Designing a minibinder against a TusA family sulfurtransferase

The target is a sulfurtransferase TusA family protein from Synechococcaceae.

Target sequence: MNAAVPAASGGGDQTPEEAPEQIAIAACLDLVGTPCPLNFIRTRLALERIPDGAWLQVDLDPGEPLTMVSQGIAADGHGLRQAARNDGSVRLWIRRHGA

Starting binder sequence: SRNARRARLMIRYLRRQLRKYGEGSREGRRMRRALRNLIRALRYAPEEEIPVERVRELIRAMGMPLSARLFEEALRAAERQ

Predicted starting complex, target first:
Amino acid sequence: MNAAVPAASGGGDQTPEEAPEQIAIAACLDLVGTPCPLNFIRTRLALERIPDGAWLQVDLDPGEPLTMVSQGIAADGHGLRQAARNDGSVRLWIRRHGA
Amino acid sequence: SRNARRARLMIRYLRRQLRKYGEGSREGRRMRRALRNLIRALRYAPEEEIPVERVRELIRAMGMPLSARLFEEALRAAERQ
């Protein structure tokens, strides 16, 4: 039950891989250094511009930025996966609503 | 622009409210955080061509009733000017 599948659901686990192998990234946002709530606002607007079921990649600061965006994305019903990066930032892969 | 003018007037109101709260209590810190977050959003919205009405929708989507209430108060204040 502890299989570390790269495309693990739920996220929040420290998965070292960049993007799961089947993911076509429709857009990328670099939000490192972007304060709340702008990180959430920009993420939400970017999601609205990609097709349903497509993936958005977002880089964020840990702490409040990660918490706010993750909570907002979950509340919207989008899929979410994450991995820590070497520079201490967090990379999110968000699947628009259809996940 | 009209969008930028509304944002500036809303920020003026919110900064005035911000001065009413200190850092010494949990409620004050919560209020100050909500105010600063709204000011931040409203400062960036015109630069990204995001209408104030869109910011309203996004704040409500975050499920933060304090921020939503403060937004509407600031909008009403801006409309009186």

Every structure here is a computed model of target and binder, and every binding outcome is a prediction, not a measurement.

Q: Trial 1 changes the binder's alanine 41 to proline. What happens?

A: Predicted binding is weaker, so the starting binder remains the working design. Ala41, in helix 2, only grazes the target's Pro37, Leu38 and Ile41. The variant has no reliable placement, probably because proline disrupts the helix.

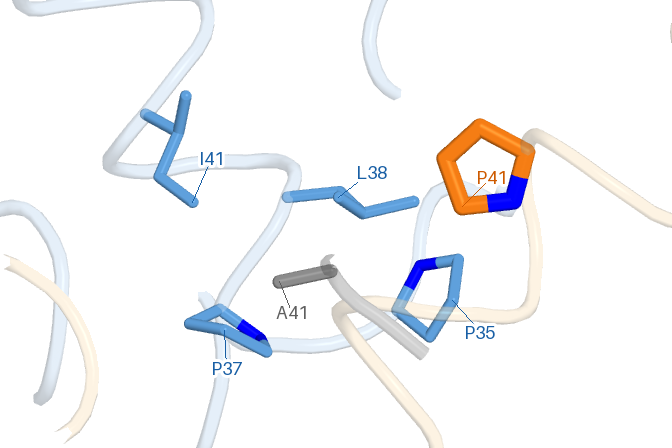
Alanine 41 to proline, overlaid on the earlier pose near target Pro37, Leu38 and Ile41, with the old side chain gray, the new one orange and target residues blue. Dashes in these pictures mark polar contacts in a single prediction; the description keeps to bonds found in a majority of the models.

Q: How does trial 2, binder methionine 62 to tyrosine, compare?

A: It scores above the start and becomes the working design. Both side chains reach from helix 3 to the target's Pro37, Phe40 and Met68. The partners are unchanged, but a broad aromatic ring may cover this hydrophobic patch better.

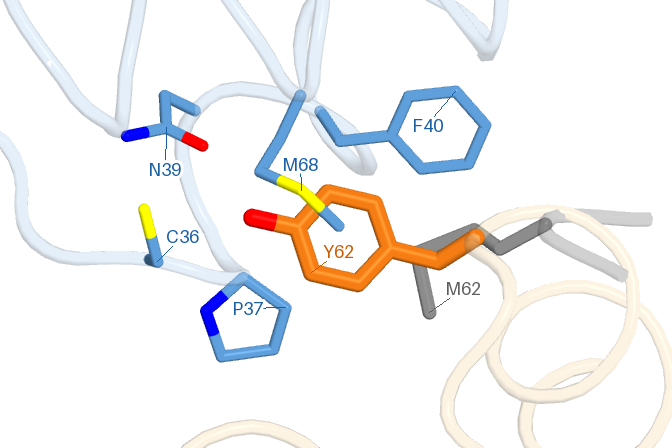
Methionine 62 to tyrosine, beside target Pro37, Phe40 and Met68.

Q: Trial 3 combines binder arginine 33 to proline, alanine 61 to serine and tyrosine 62 to glycine. What follows?

A: The modelled interaction gets much weaker, and the changes are dropped. Arg33 had a salt bridge to target Glu64, Ala61 rested on target Phe40, and Tyr62 covered the hydrophobic patch. No dependable pose remains, and any of these changes could be responsible.

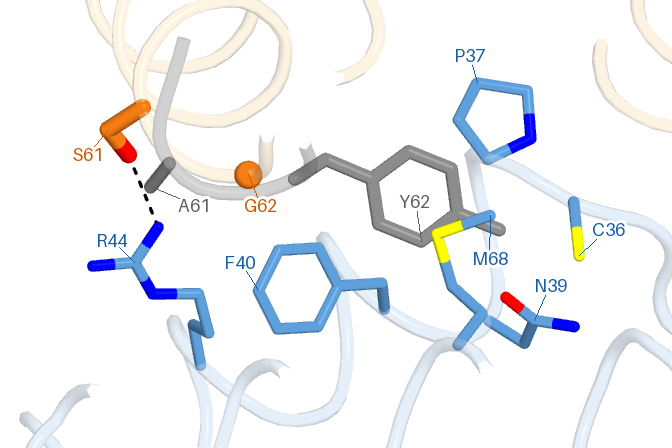
Tyrosine 62 to glycine and alanine 61 to serine, near target Pro37, Phe40 and Met68.

Q: What comes of trial 4, binder arginine 40 to glycine and arginine 54 to phenylalanine?

A: It ranks far worse and is discarded. Arg40 lay against the target's Pro35, Pro37 and Leu38 and hydrogen-bonded to its Cys36 backbone, while Arg54 paired with target Glu48. Neither replacement can make those polar interactions, which may explain the uncertain placement.

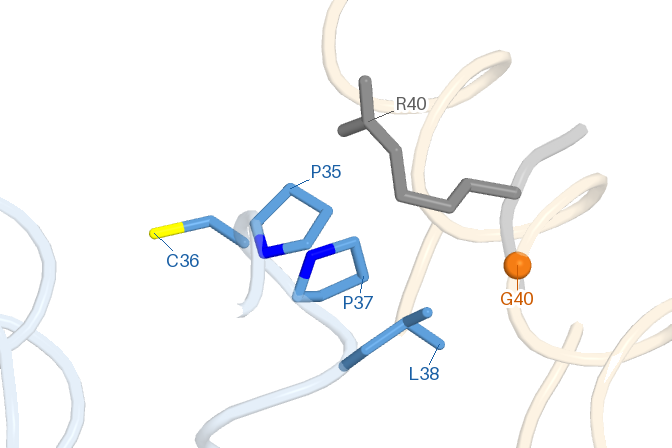
Arginine 40 to glycine, overlaid on the earlier pose by target Pro35, Cys36 and Leu38.

Q: Trial 5 makes binder asparagine 37 to aspartate, isoleucine 50 to serine and arginine 54 to histidine. How does it fare?

A: Predicted binding is much weaker, so the working design stands. Asn37 touched target Pro37, Ile50 met target Leu45, and Arg54 supplied the salt bridge. The variant finds no settled pose, and the effects of added charge, lost hydrophobic surface and a shorter residue 54 cannot be separated.

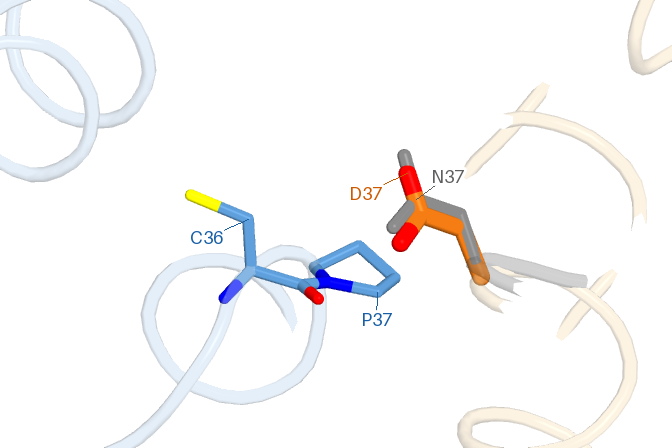
Asparagine 37 to aspartate, overlaid on the earlier pose beside target Cys36 and Pro37.

Q: And trial 6, binder isoleucine 39 to arginine with tyrosine 62 to histidine?

A: It scores far below the working design and is set aside, with no trustworthy pose. Ile39 had no steady target contact, so arginine might disturb the binder's own fold. Alternatively, the smaller, more polar histidine may suit target Phe40 and Met68 poorly.

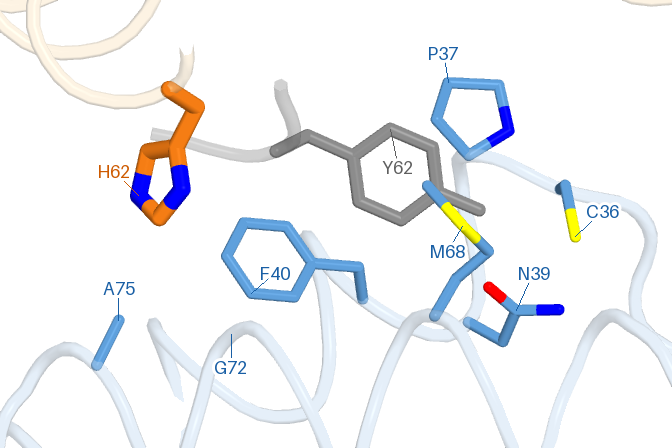
Tyrosine 62 to histidine, overlaid on the earlier pose near target Pro37, Phe40 and Met68.

Q: What does binder glutamate 57 to methionine do in trial 7?

A: The predicted effect is negative, and Glu57 stays. Neither side chain at this helix 3 position touches the target consistently, so contacts do not explain the result.

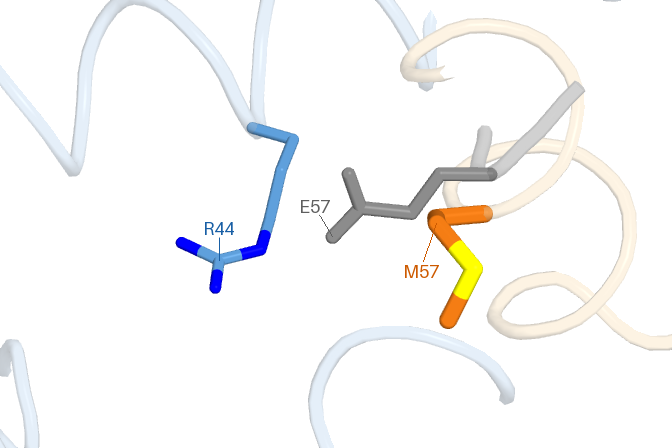
Glutamate 57 to methionine, with target Arg44.

Q: Trial 8 brings binder arginine 33 to leucine, alanine 41 to glycine and alanine 61 to valine. Where does it rank?

A: It ranks far worse and is not kept. The model cannot place it with confidence. Leucine cannot pair with target Glu64, glycine may loosen helix 2, and valine may crowd target Phe40, but no cause is isolated.

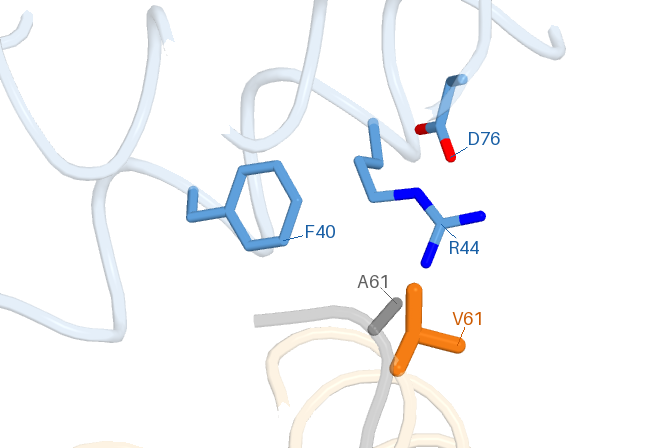
Alanine 61 to valine, near target Phe40 and Arg44.

Q: What is the outcome of trial 9, binder alanine 7 to isoleucine and isoleucine 50 to valine?

A: The modelled interaction gets stronger, and both changes enter the working design. Position 7, in helix 1, has no steady target contact before or after. In the loop, Val50 keeps the contact with target Leu45, which binder Leu58 now also reaches. The smaller valine may let helix 3 settle closer, though either change could deserve the credit.

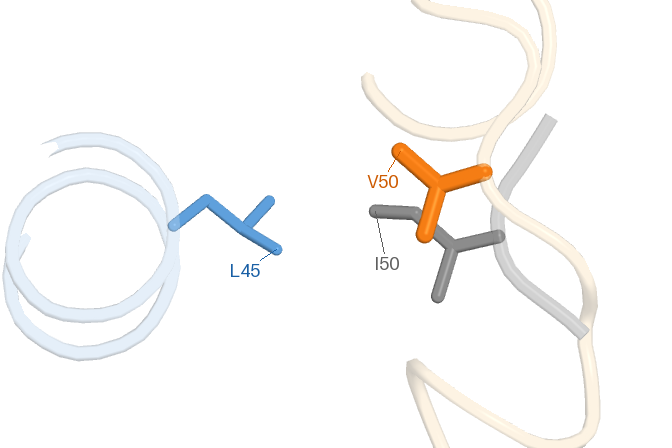
Isoleucine 50 to valine, beside target Leu45.

Q: Trial 10 joins binder asparagine 37 to phenylalanine, arginine 40 to leucine and methionine 64 to leucine. What results?

A: Predicted binding is far weaker, and none is retained. In the working design, Asn37 now touches target Pro35 and hydrogen-bonds to the target's Cys36 backbone, Arg40 lies on target Pro35 and Leu38, and Met64 meets target Met68. The variant has no credible pose, perhaps because hydrophobic side chains cannot satisfy that backbone.

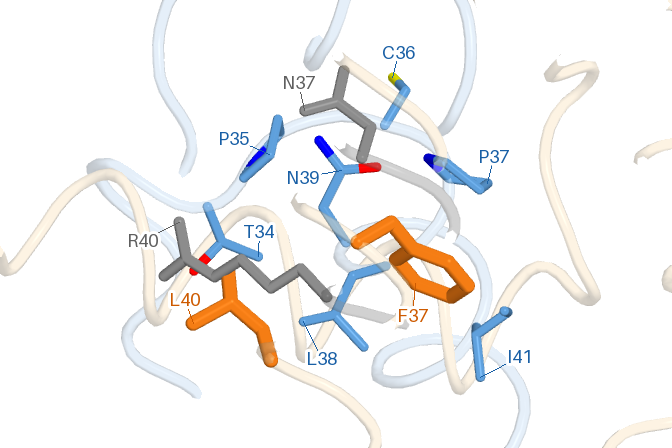
Arginine 40 to leucine and asparagine 37 to phenylalanine, overlaid on the earlier pose by target Pro35, Cys36 and Leu38.

Q: How does trial 11, binder methionine 64 to proline, turn out?

A: It scores below the working design, so Met64 stays. This loop position trades target Met68 for target Cys36. Binder Tyr62 leaves the target's Cys36, Pro37 and Met68, instead touching its Gly72 and hydrogen-bonding to its Asp76. The new contacts apparently do not repay the lost packing.

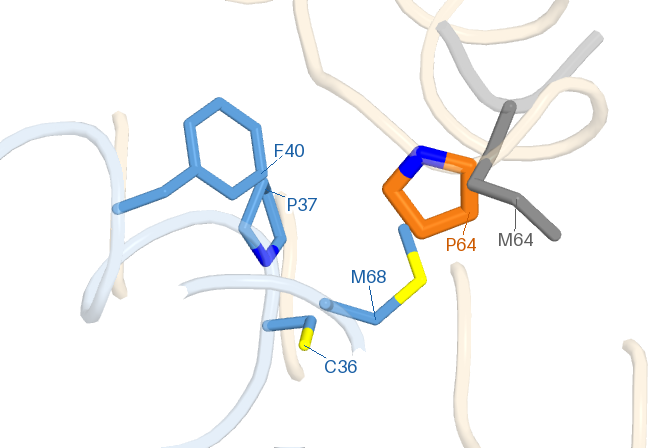
Methionine 64 to proline, near target Cys36, Pro37 and Met68.

Q: What about trial 12, binder arginine 54 to glutamate and tyrosine 62 to methionine?

A: The predicted effect is strongly negative, and both are dropped. The pose becomes unreliable. Glutamate would face target Glu48 with a like charge where there was a salt bridge, and methionine undoes the change from trial 2, so both probably contribute.

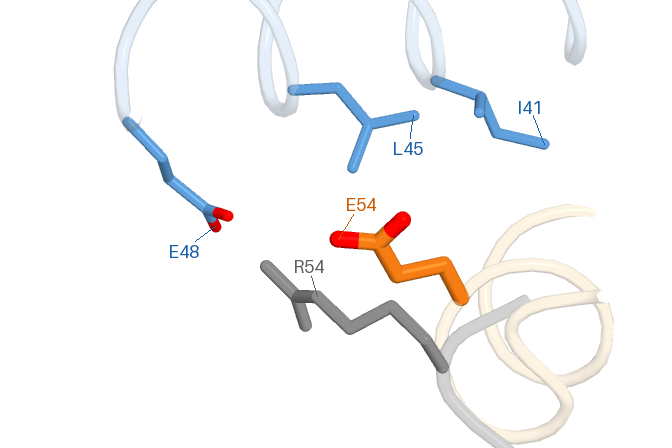
Arginine 54 to glutamate, overlaid on the earlier pose near target Leu45 and Glu48.

Q: Trial 13 changes binder asparagine 37 to histidine. What is the effect?

A: The modelled interaction gets much weaker, so Asn37 remains. Histidine touches target Pro37 but gives up target Pro35 and the hydrogen bond to the Cys36 backbone. Binder Ala41 also loses target Leu38, and binder Leu58 loses target Leu45. A compact amide seems to fit here, consistent with trials 5 and 10.

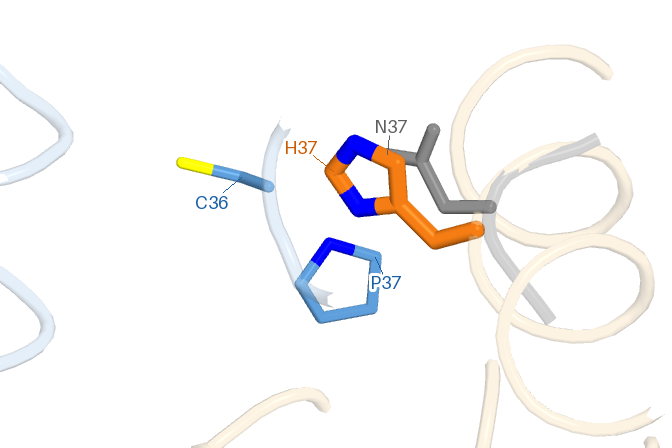
Asparagine 37 to histidine by target Cys36 and Pro37, with the old binder overlaid on the new pose.

Q: Where does trial 14, binder arginine 54 to serine, land?

A: It scores far below the working design and is discarded, with no secure placement. Serine is short and uncharged, so it cannot form the salt bridge to target Glu48. That pairing appears to outweigh any repulsion from the nearby target Arg44, which fits every replacement of Arg54.

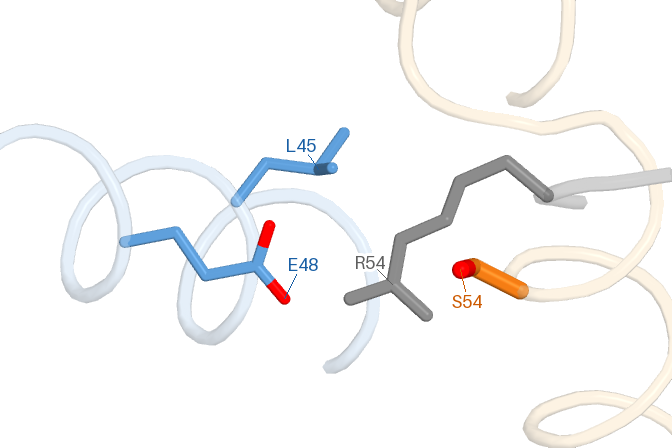
Arginine 54 to serine, near target Leu45 and Glu48.

Q: Trial 15 makes binder tyrosine 21 to leucine, tyrosine 44 to tryptophan and leucine 75 to tyrosine. How does it compare?

A: Predicted binding is stronger, and the working design takes all three. Tyr44, in helix 2, lay against the target's Leu38 and Arg42, and the larger tryptophan keeps these and adds its Leu45. Positions 21 and 75 have no steady target contact either way. Trp44 is a plausible cause, but it is not tested alone.

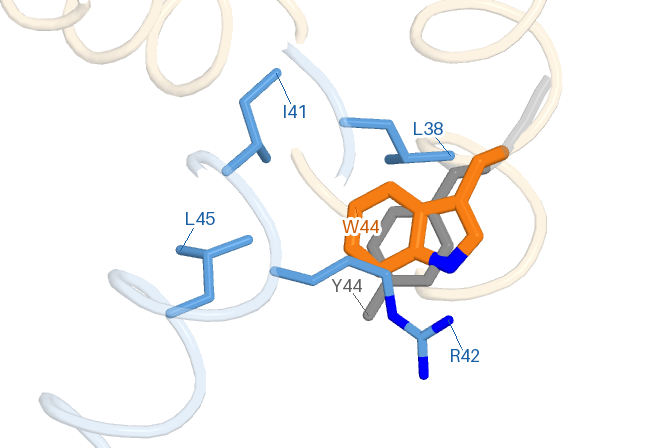
Tyrosine 44 to tryptophan, beside target Leu38, Arg42 and Leu45.

Q: What follows in trial 16 from binder glycine 63 to methionine and methionine 64 to proline?

A: It ranks far worse and is set aside. Met63 reaches target Pro37, where glycine had no steady contact, but Pro64 loses target Met68. Binder Tyr62 gains a hydrogen bond to target Arg44 while leaving target Cys36 and Pro37, and binder Ile59 loses target Ile41. As in trial 11, altering this loop seems to displace Tyr62.

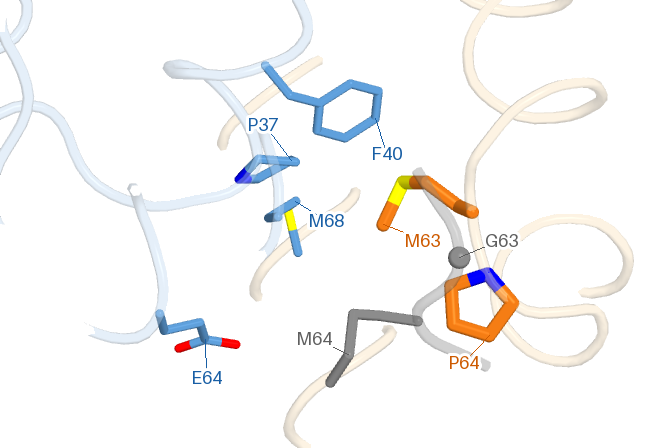
Glycine 63 to methionine and methionine 64 to proline, near target Pro37 and Met68.

Q: How does trial 17, binder tyrosine 13 to alanine and isoleucine 39 to arginine, fare?

A: The predicted effect is strongly negative, and neither is kept. Neither original residue steadily touches the target, so contacts do not explain the uncertain pose. The binder's own fold may suffer, and Arg39 also appears in trial 6.

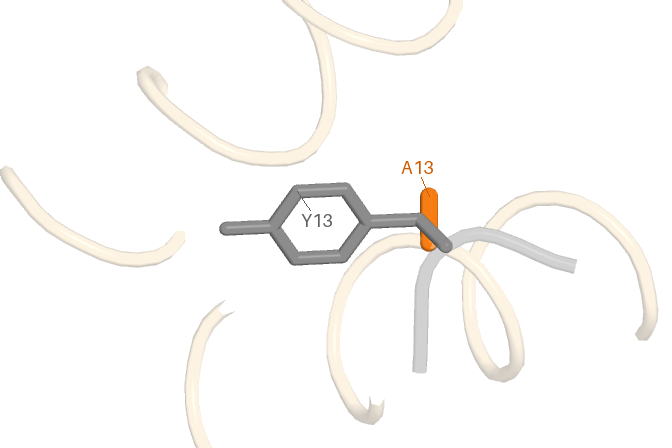
Tyrosine 13 to alanine, overlaid on the earlier pose, with no target residue close enough to draw.

The best design overall comes from trial 15. It carries Ile7, Leu21, Trp44, Val50, Tyr62 and Tyr75, ranks far better than the start and has a confidently predicted interface.

Final binder sequence: SRNARRIRLMIRYLRRQLRKLGEGSREGRRMRRALRNLIRALRWAPEEEVPVERVRELIRAYGMPLSARLFEEAYRAAERQ

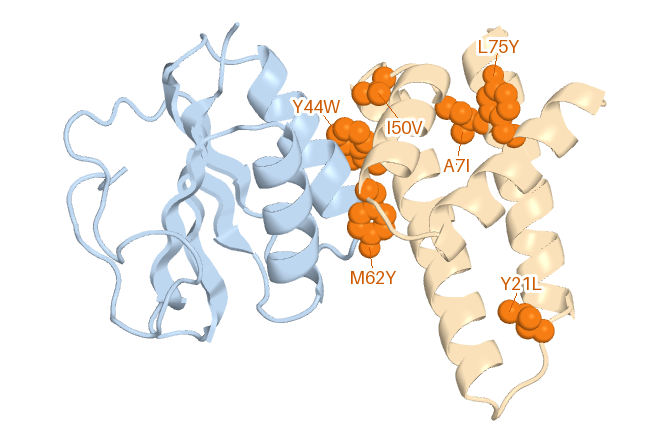
The whole final complex, with the target pale blue, the binder pale orange and side chains that differ from the start as orange spheres.

For this target, the predictions favor hydrophobic packing from binder helices 2 and 3, flanked by polar anchors. The clearest preferences are asparagine at binder position 37 for the target's Cys36 backbone, arginine at 54 for its Glu48, tyrosine at 62 for its Pro37, Phe40 and Met68, and methionine at 64, also for its Met68.

With less direct evidence, they favor binder Trp44, Val50 and Leu58 around target Leu45, Ile59 against target Pro37 and Ile41, Arg40 over target Pro35 and Leu38, and small alanines at binder positions 41 and 61. They disfavor proline at binder positions 41 and 64, methionine at 57, and replacing Asn37 or Arg54. Arginine at binder position 39 is also suspect, though it is only tried alongside other changes.